# Helical minibinder interface on an ArsR family regulator

A loop histidine stands out on this target, a bacterial ArsR family transcriptional regulator: both helices of the starting 87-residue minibinder pack against it. From there the site runs past loop prolines to a helix with a charged face.

Target sequence: MTTPAPWTFLTNHTHVLLCLQRHPGDTLREVATRVGITERAVQRIVRDLEDAGVLTRERQGRRNTYRLQPSTPLRHPLEAHHTVGELLDLLR

Starting binder: MSPRIRQVLSWQRKARRNHAAGSARLRRLIRETIRRIRRKRRSGSGDPRDDIDRLRRRRRNQREMDANHREAMRLFRARLRELRAAS

Here is the predicted structure of the unmutated complex.
Amino acid sequence: MTTPAPWTFLTNHTHVLLCLQRHPGDTLREVATRVGITERAVQRIVRDLEDAGVLTRERQGRRNTYRLQPSTPLRHPLEAHHTVGELLDLLR
Amino acid sequence: MSPRIRQVLSWQRKARRNHAAGSARLRRLIRETIRRIRRKRRSGSGDPRDDIDRLRRRRRNQREMDANHREAMRLFRARLRELRAAS
């Protein structure tokens, strides 16, 4: 497993979304390993995303799954004509 | 009409569409949260404190999304003025 660069162009909110899109069955612990942050940090990011309407949490037995809401607008005025879905498509 | 002006107008339209959809979703989520709080208070079943905190955070997200949209529209209008003055 490689360590990320000292800085990246995108925040860990985007990295968590990419992980959940690519590996929808992953636990938040597995997401944390992939992103290179603590599970607690992932839990905070997921809460932010749920509170903003970007993610919906669903339970399937003993596991949570997350549904992405791709039409959600990006969160800065310079980004207003793009959505979460468009951002993730670029990075797919 | 110039291609650059057409492009900015297209971006404005997309931004309005994106905001309408995102704002509507947040309003639905806020209503759901309010219903959960009311149900818990009426039945005495479950603690509504986590839902009240979520409601506060979702209302903040709604205000931020609306403020972000207003600023984006201001930026698009300023850009259009620049492009029209240069043509």

The histidine is target H81, the prolines are P73 and P77, and the charged face carries R47, E50 and D51. All structures and outcomes here are computed from models of the interface, and none is measured. Mutations are always in the binder, and each variant is made from the incumbent, the best design up to that point.

## The proline and histidine loop and its surroundings

Here M65→W + N68→W lowers predicted binding sharply. On helix 2, binder M65 rests on target P73 and binder N68 on target P77. The tryptophans spread further along the loop, reaching target T72, R75 and H76. Elsewhere, binder R58 trades its hydrogen bond to the target E50 backbone for a salt bridge with D51, and binder N18 leaves target T83. The bulky rings may be pushing the binder out of its seat.

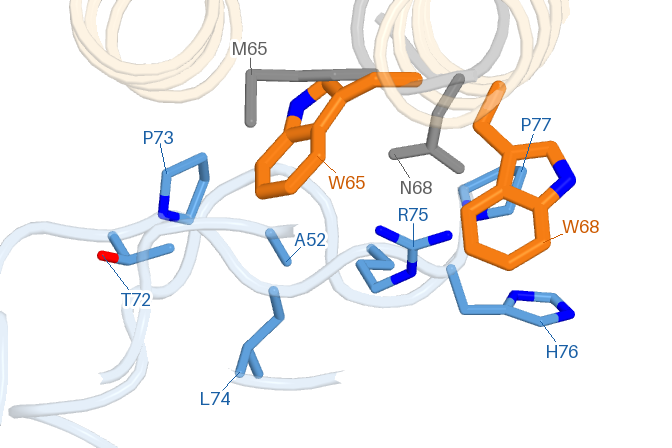
Binder M65→W + N68→W beside target P73, R75, H76 and P77, with old side chains gray, new ones orange and target residues blue. Only one of the repeated predictions is pictured each time, with dashes for its possible hydrogen bonds; the text goes by what most predictions agree on, which may be fewer bonds.

With W11→N + F76→L installed, the design is expected to be an equivalent binder, so the incumbent stays. On helix 1, binder N11 still touches target H81, while L76 on helix 2 loses the phenylalanine's contact with it. Binder K14 gives up its bonds to the target H81 backbone and E86. In possible compensation, binder N18 hydrogen bonds to the backbone of target A80 and H81.

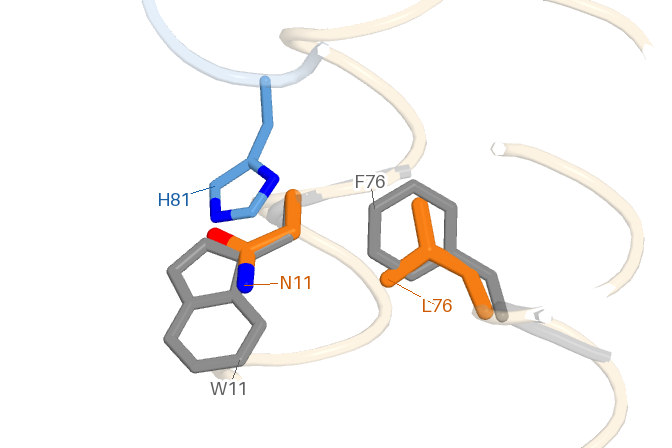
Binder W11→N + F76→L around target H81.

If G22→M + R57→H is tested, it is predicted to come out behind the incumbent. Binder G22 on helix 1 only grazes target P73, whereas methionine lies against G53, T72 and P73. On helix 2, histidine keeps the arginine's packing on target D51 but not its salt bridge. Binder A15 and N18 also slip off target H81 and T83, and new salt bridges to target R47 apparently do not cover the losses.

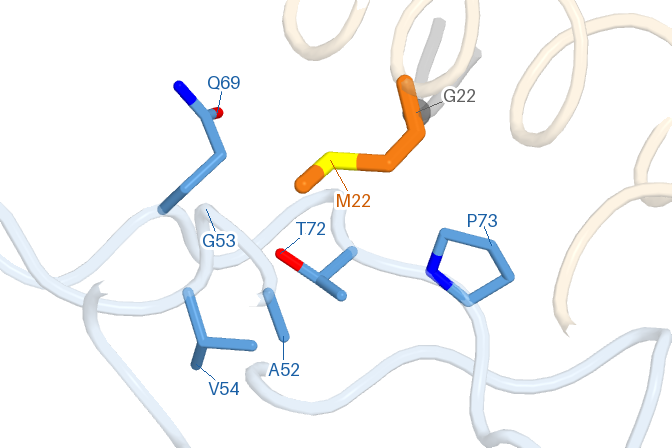
Binder G22→M near target G53, T72 and P73.

Relative to the incumbent, H19→L + N68→Q gives about the same modelled binding and is not kept. Binder H19 on helix 1 has no stable partner, while leucine reaches target P73. Glutamine, slightly longer than asparagine, stays on target P77 and hydrogen bonds to the backbone of L74 and H76. Binder M65 loses target P73, however, so the gains may amount to an exchange.

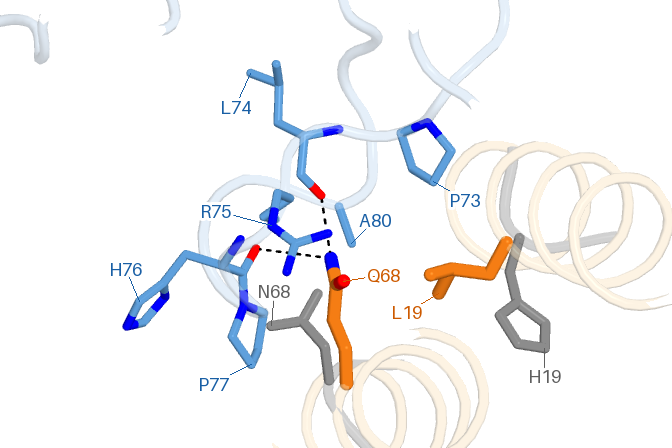
Binder H19→L + N68→Q along target P73, L74, H76 and P77.

Here A15→L + N18→E causes a large drop in predicted binding. In the incumbent, these helix 1 residues lie on the loop, with binder A15 against target A80 and H81 and binder N18 against target T83. The variant has no reliably modelled placement, so its contacts are unknown. Leucine may overfill the alanine's space, or glutamate may be repelled by target E86.

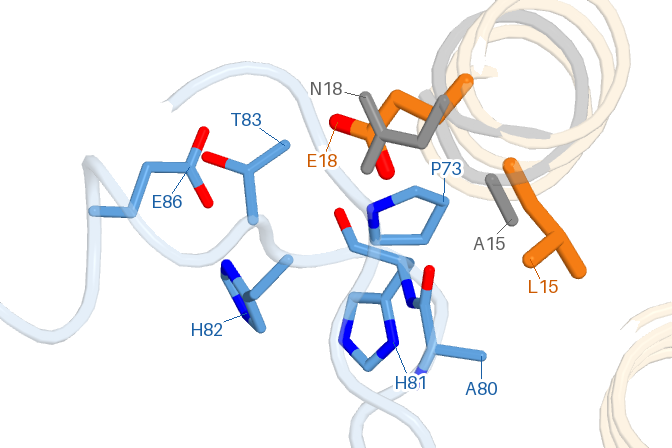
Binder A15→L + N18→E with target A80, H81, T83 and E86.

With N18→Y + A72→T installed, the design is predicted to be a far inferior binder. The tyrosine extends from target T83 across P73, H81 and H82 and hydrogen bonds to E86. On helix 2, threonine replaces alanine's packing on target P77 with a bond to its backbone and a contact with A80. Binder K14 loses its hold on target H81 and E86, which suggests that the tyrosine displaces a useful neighbor.

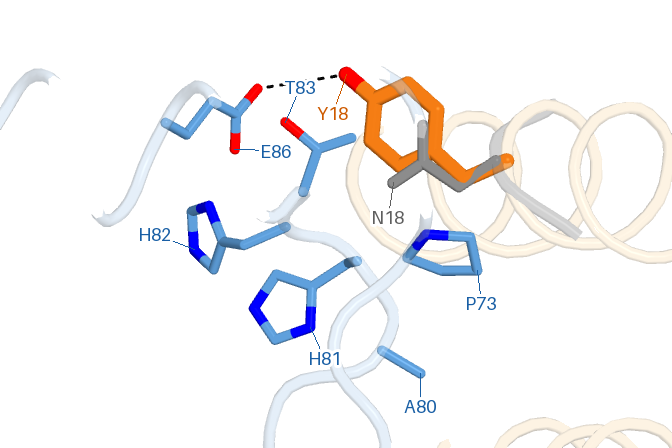
Binder N18→Y among target P73, H81, H82, T83 and E86.

If W11→L + N68→E is tested, it is expected to trail the incumbent. Leucine keeps the contact with target H81, and glutamate leaves target P77 for a salt bridge with R75. Binder L26 and M65 come away from target A52 and P73. Since binder E64 already pairs with target R75, another acid may add too little to repay the lost packing.

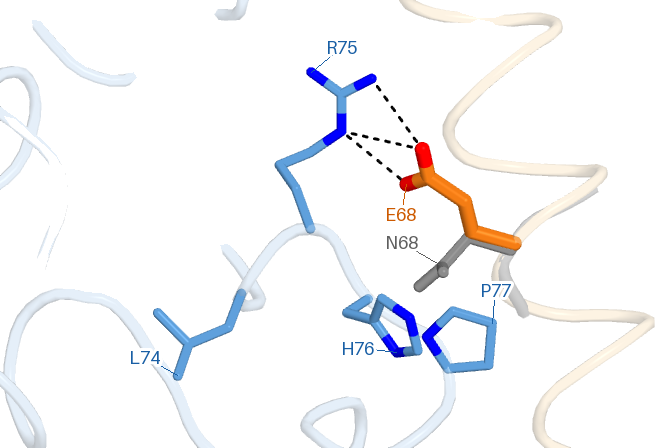
Binder N68→E beside target R75 and P77.

Relative to the incumbent, R58→W + N68→F makes a much poorer predicted binder. Binder R58 on helix 2 normally bonds to the target E50 backbone and leans on D51, while binder N68 meets target P77. No trustworthy complex emerges for the variant. Both aromatic substitutions at binder position 68 accompany large losses, hinting at limited room, though neither is tested alone.

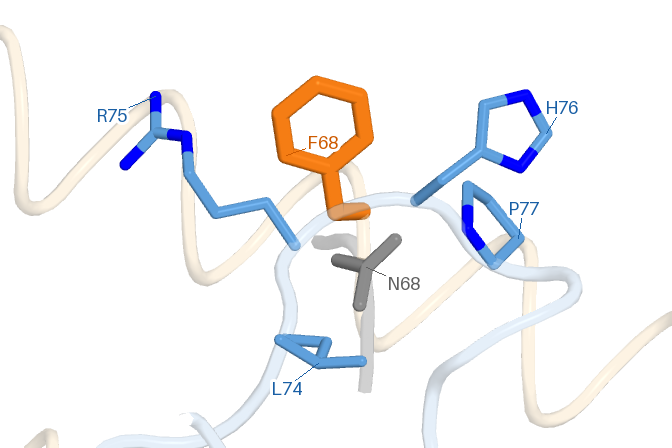
Binder N68→F with target L74, R75, H76 and P77.

## The middle of the interface and its periphery

Here R54→K + N61→G lowers computed binding. On helix 2, binder R54 only brushes target D51, and lysine finds no lasting contact. Binder N61 packs against target A52 and hydrogen bonds to R75, and glycine does neither. Glycine also tends to destabilize helices, making it the likelier cause.

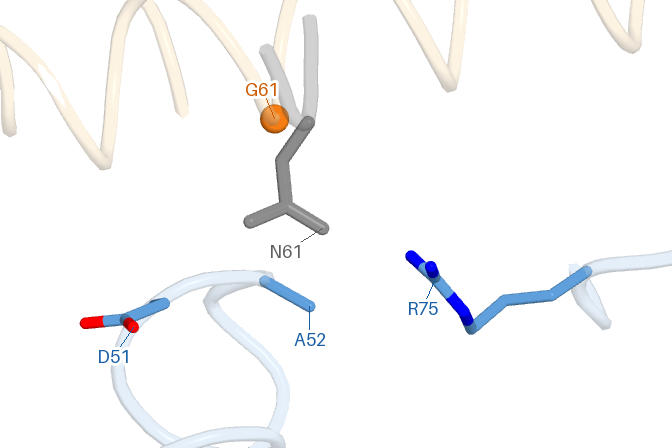
Binder N61→G facing target D51, A52 and R75.

With A15→N + R25→Q installed, the design is modelled as an inferior binder. Asparagine keeps alanine's contacts with target A80 and H81. Further along helix 1, glutamine still touches target Q69 but lacks the arginine's hydrogen bond to it. The cost could lie there or in pressing a larger, polar residue against the loop, and this pair cannot separate the two.

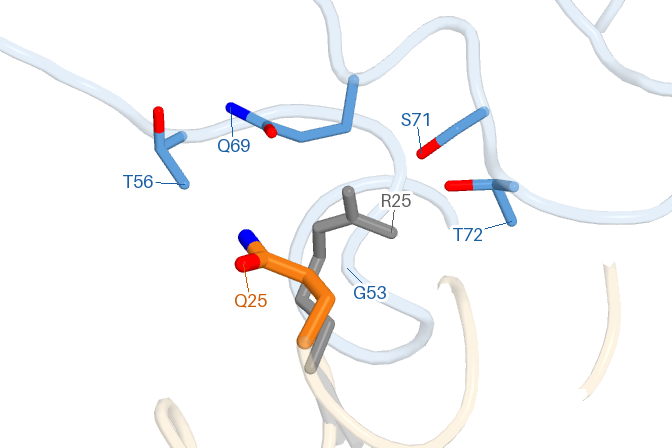
Binder R25→Q near target G53, T56 and Q69.

If R39→E + R60→A is tested, it is predicted to come out ahead, and it becomes the incumbent. Neither binder position, 39 on helix 1 or 60 on helix 2, makes steady contact before or after. Elsewhere, binder D50 and D53 gain salt bridges with target R47, binder R54 moves near that same positive charge, and binder R57 loses its bridge to target D51. Reducing the positive charge of this arginine-rich binder may help it settle, but any effect appears indirect.

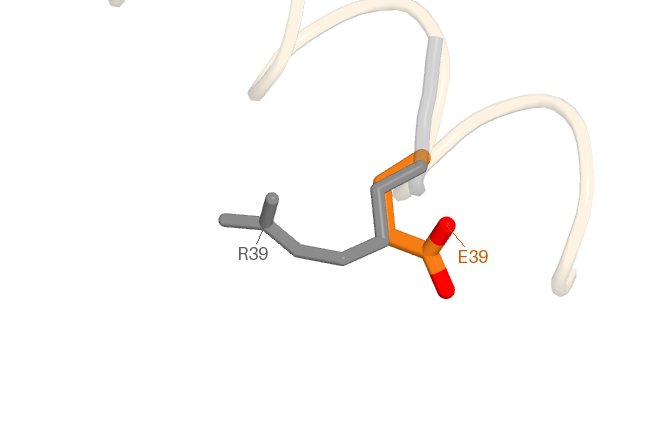
Binder R39→E, with no target residue near enough to be drawn.

## The histidine end and the charged face

Relative to the new incumbent, K14→R + H19→Y makes a better predicted binder, and both mutations carry forward. Arginine retains lysine's packing and backbone bond at target H81 and its salt bridge with E86, and adds a hydrogen bond to H82. Binder H19 skims target P73, whereas tyrosine has no stable contact. Binder R57 also regains its bridge to target D51. Arginine's broad, hydrogen-donating head is a plausible source of the gain, although its effect is not isolated.

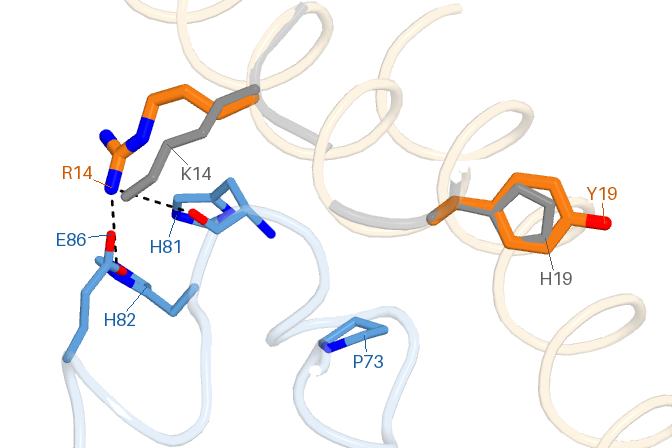
Binder K14→R + H19→Y with target P73, H81, H82 and E86.

Here A15→N + R54→Y lowers predicted binding steeply. Binder A15 sits on target A80 and H81, and in this incumbent binder R54 lies against target R47 and forms salt bridges with E50 and D51. The variant cannot be placed with confidence. Tyrosine lacks the charge for those bridges, and asparagine may again crowd the loop.

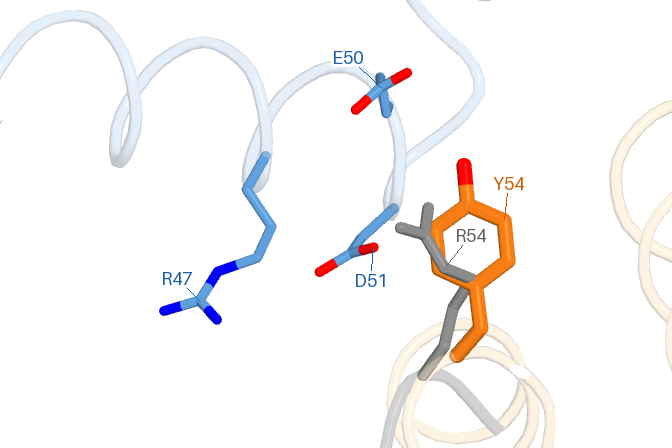
Binder R54→Y opposite target R47, E50 and D51.

With L26→Y + R54→V installed, the design is expected to bind far more weakly. On helix 1, tyrosine keeps leucine's packing on target A52 and adds a bond to its backbone. Valine scarcely reaches target D51 and forfeits the arginine's salt bridges. Binder D50 and D53 lose theirs to target R47 as well, suggesting that these charges work as a network.

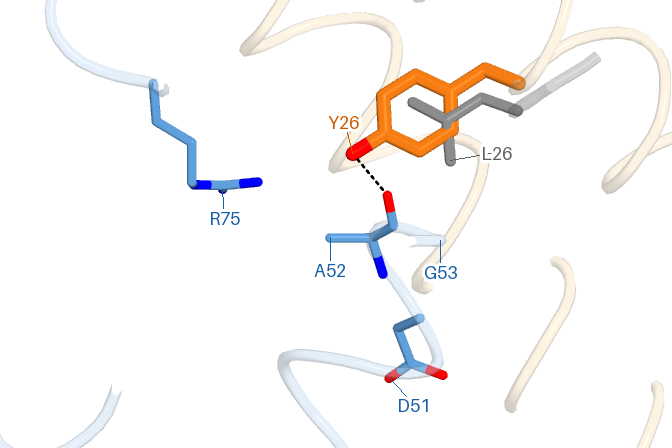
Binder L26→Y beside target D51, A52 and G53.

## Contacts along helix 1

If R25→N is tested, it is expected to finish ahead of the incumbent, which it replaces. By now binder R25 hydrogen bonds to target T56 and the G53 backbone and packs against Q69. Asparagine keeps only the bond to target G53, so the contacts do not explain the gain. A shorter, neutral side chain may be cheaper to hold in place, in which case the earlier loss with glutamine could stem from the accompanying A15→N.

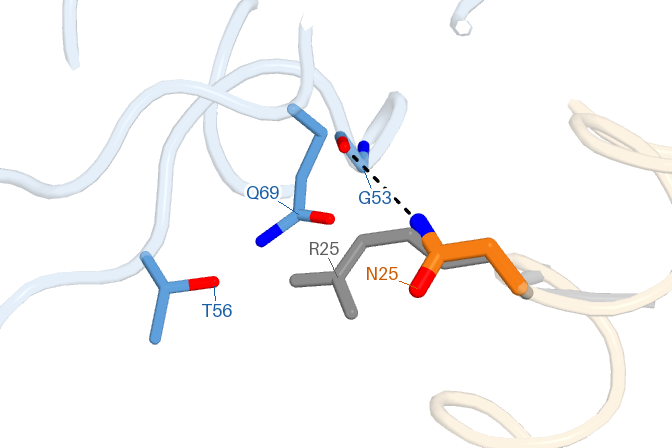
Binder R25→N with target G53, T56 and Q69.

Relative to the incumbent, W11→V makes a poorer predicted binder and is dropped. Valine still touches target H81, but binder R14 loses its hydrogen bond to target H82. The large ring may help position that neighbor. Leucine at binder position 11 also appears in a weaker variant, while the level result with asparagine may reflect the extra bonds from binder N18.

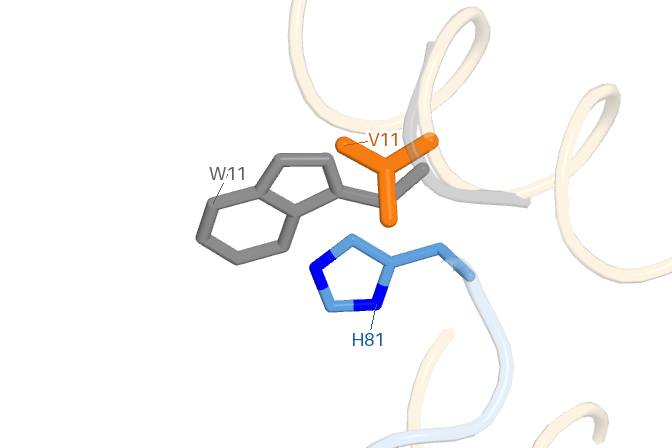
Binder W11→V against target H81.

## The whole interface

The best design overall carries K14→R + H19→Y + R25→N + R39→E + R60→A. It is predicted to bind far better than the start, with a confidently modelled interface.

Final binder: MSPRIRQVLSWQRRARRNYAAGSANLRRLIRETIRRIREKRRSGSGDPRDDIDRLRRRRANQREMDANHREAMRLFRARLRELRAAS

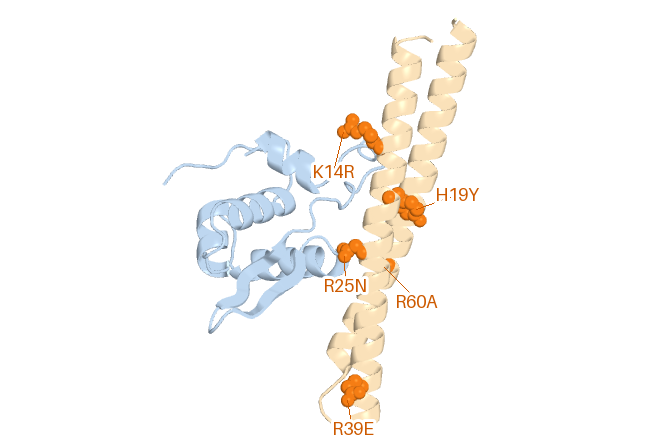
The final complex, with the target pale blue, the binder pale orange and side chains that differ from the start as orange spheres.

Around target H81, the predictions favor tryptophan at binder position 11, a small alanine at 15, a compact amide at 18, and arginine at 14 to reach target H82 and E86. Near the target G53 backbone, they prefer asparagine to arginine at binder position 25.

Along the proline stretch, they favor keeping binder M65 on target P73, binder N61 and E64 paired with target R75, and binder N68 and A72 on target P77. The charged face is best matched by binder D50 and D53 opposite target R47, and binder R54, R57 and R58 around target E50 and D51. Less positive charge away from the contact surface may also help.

The mutations to avoid, judged mostly from pairs, are larger residues at binder positions 15 and 18, aromatics at 68, glycine at 61, valine at 11, and replacements for the arginines facing the target's acids. In these models, added contacts tend not to pay when they displace existing ones.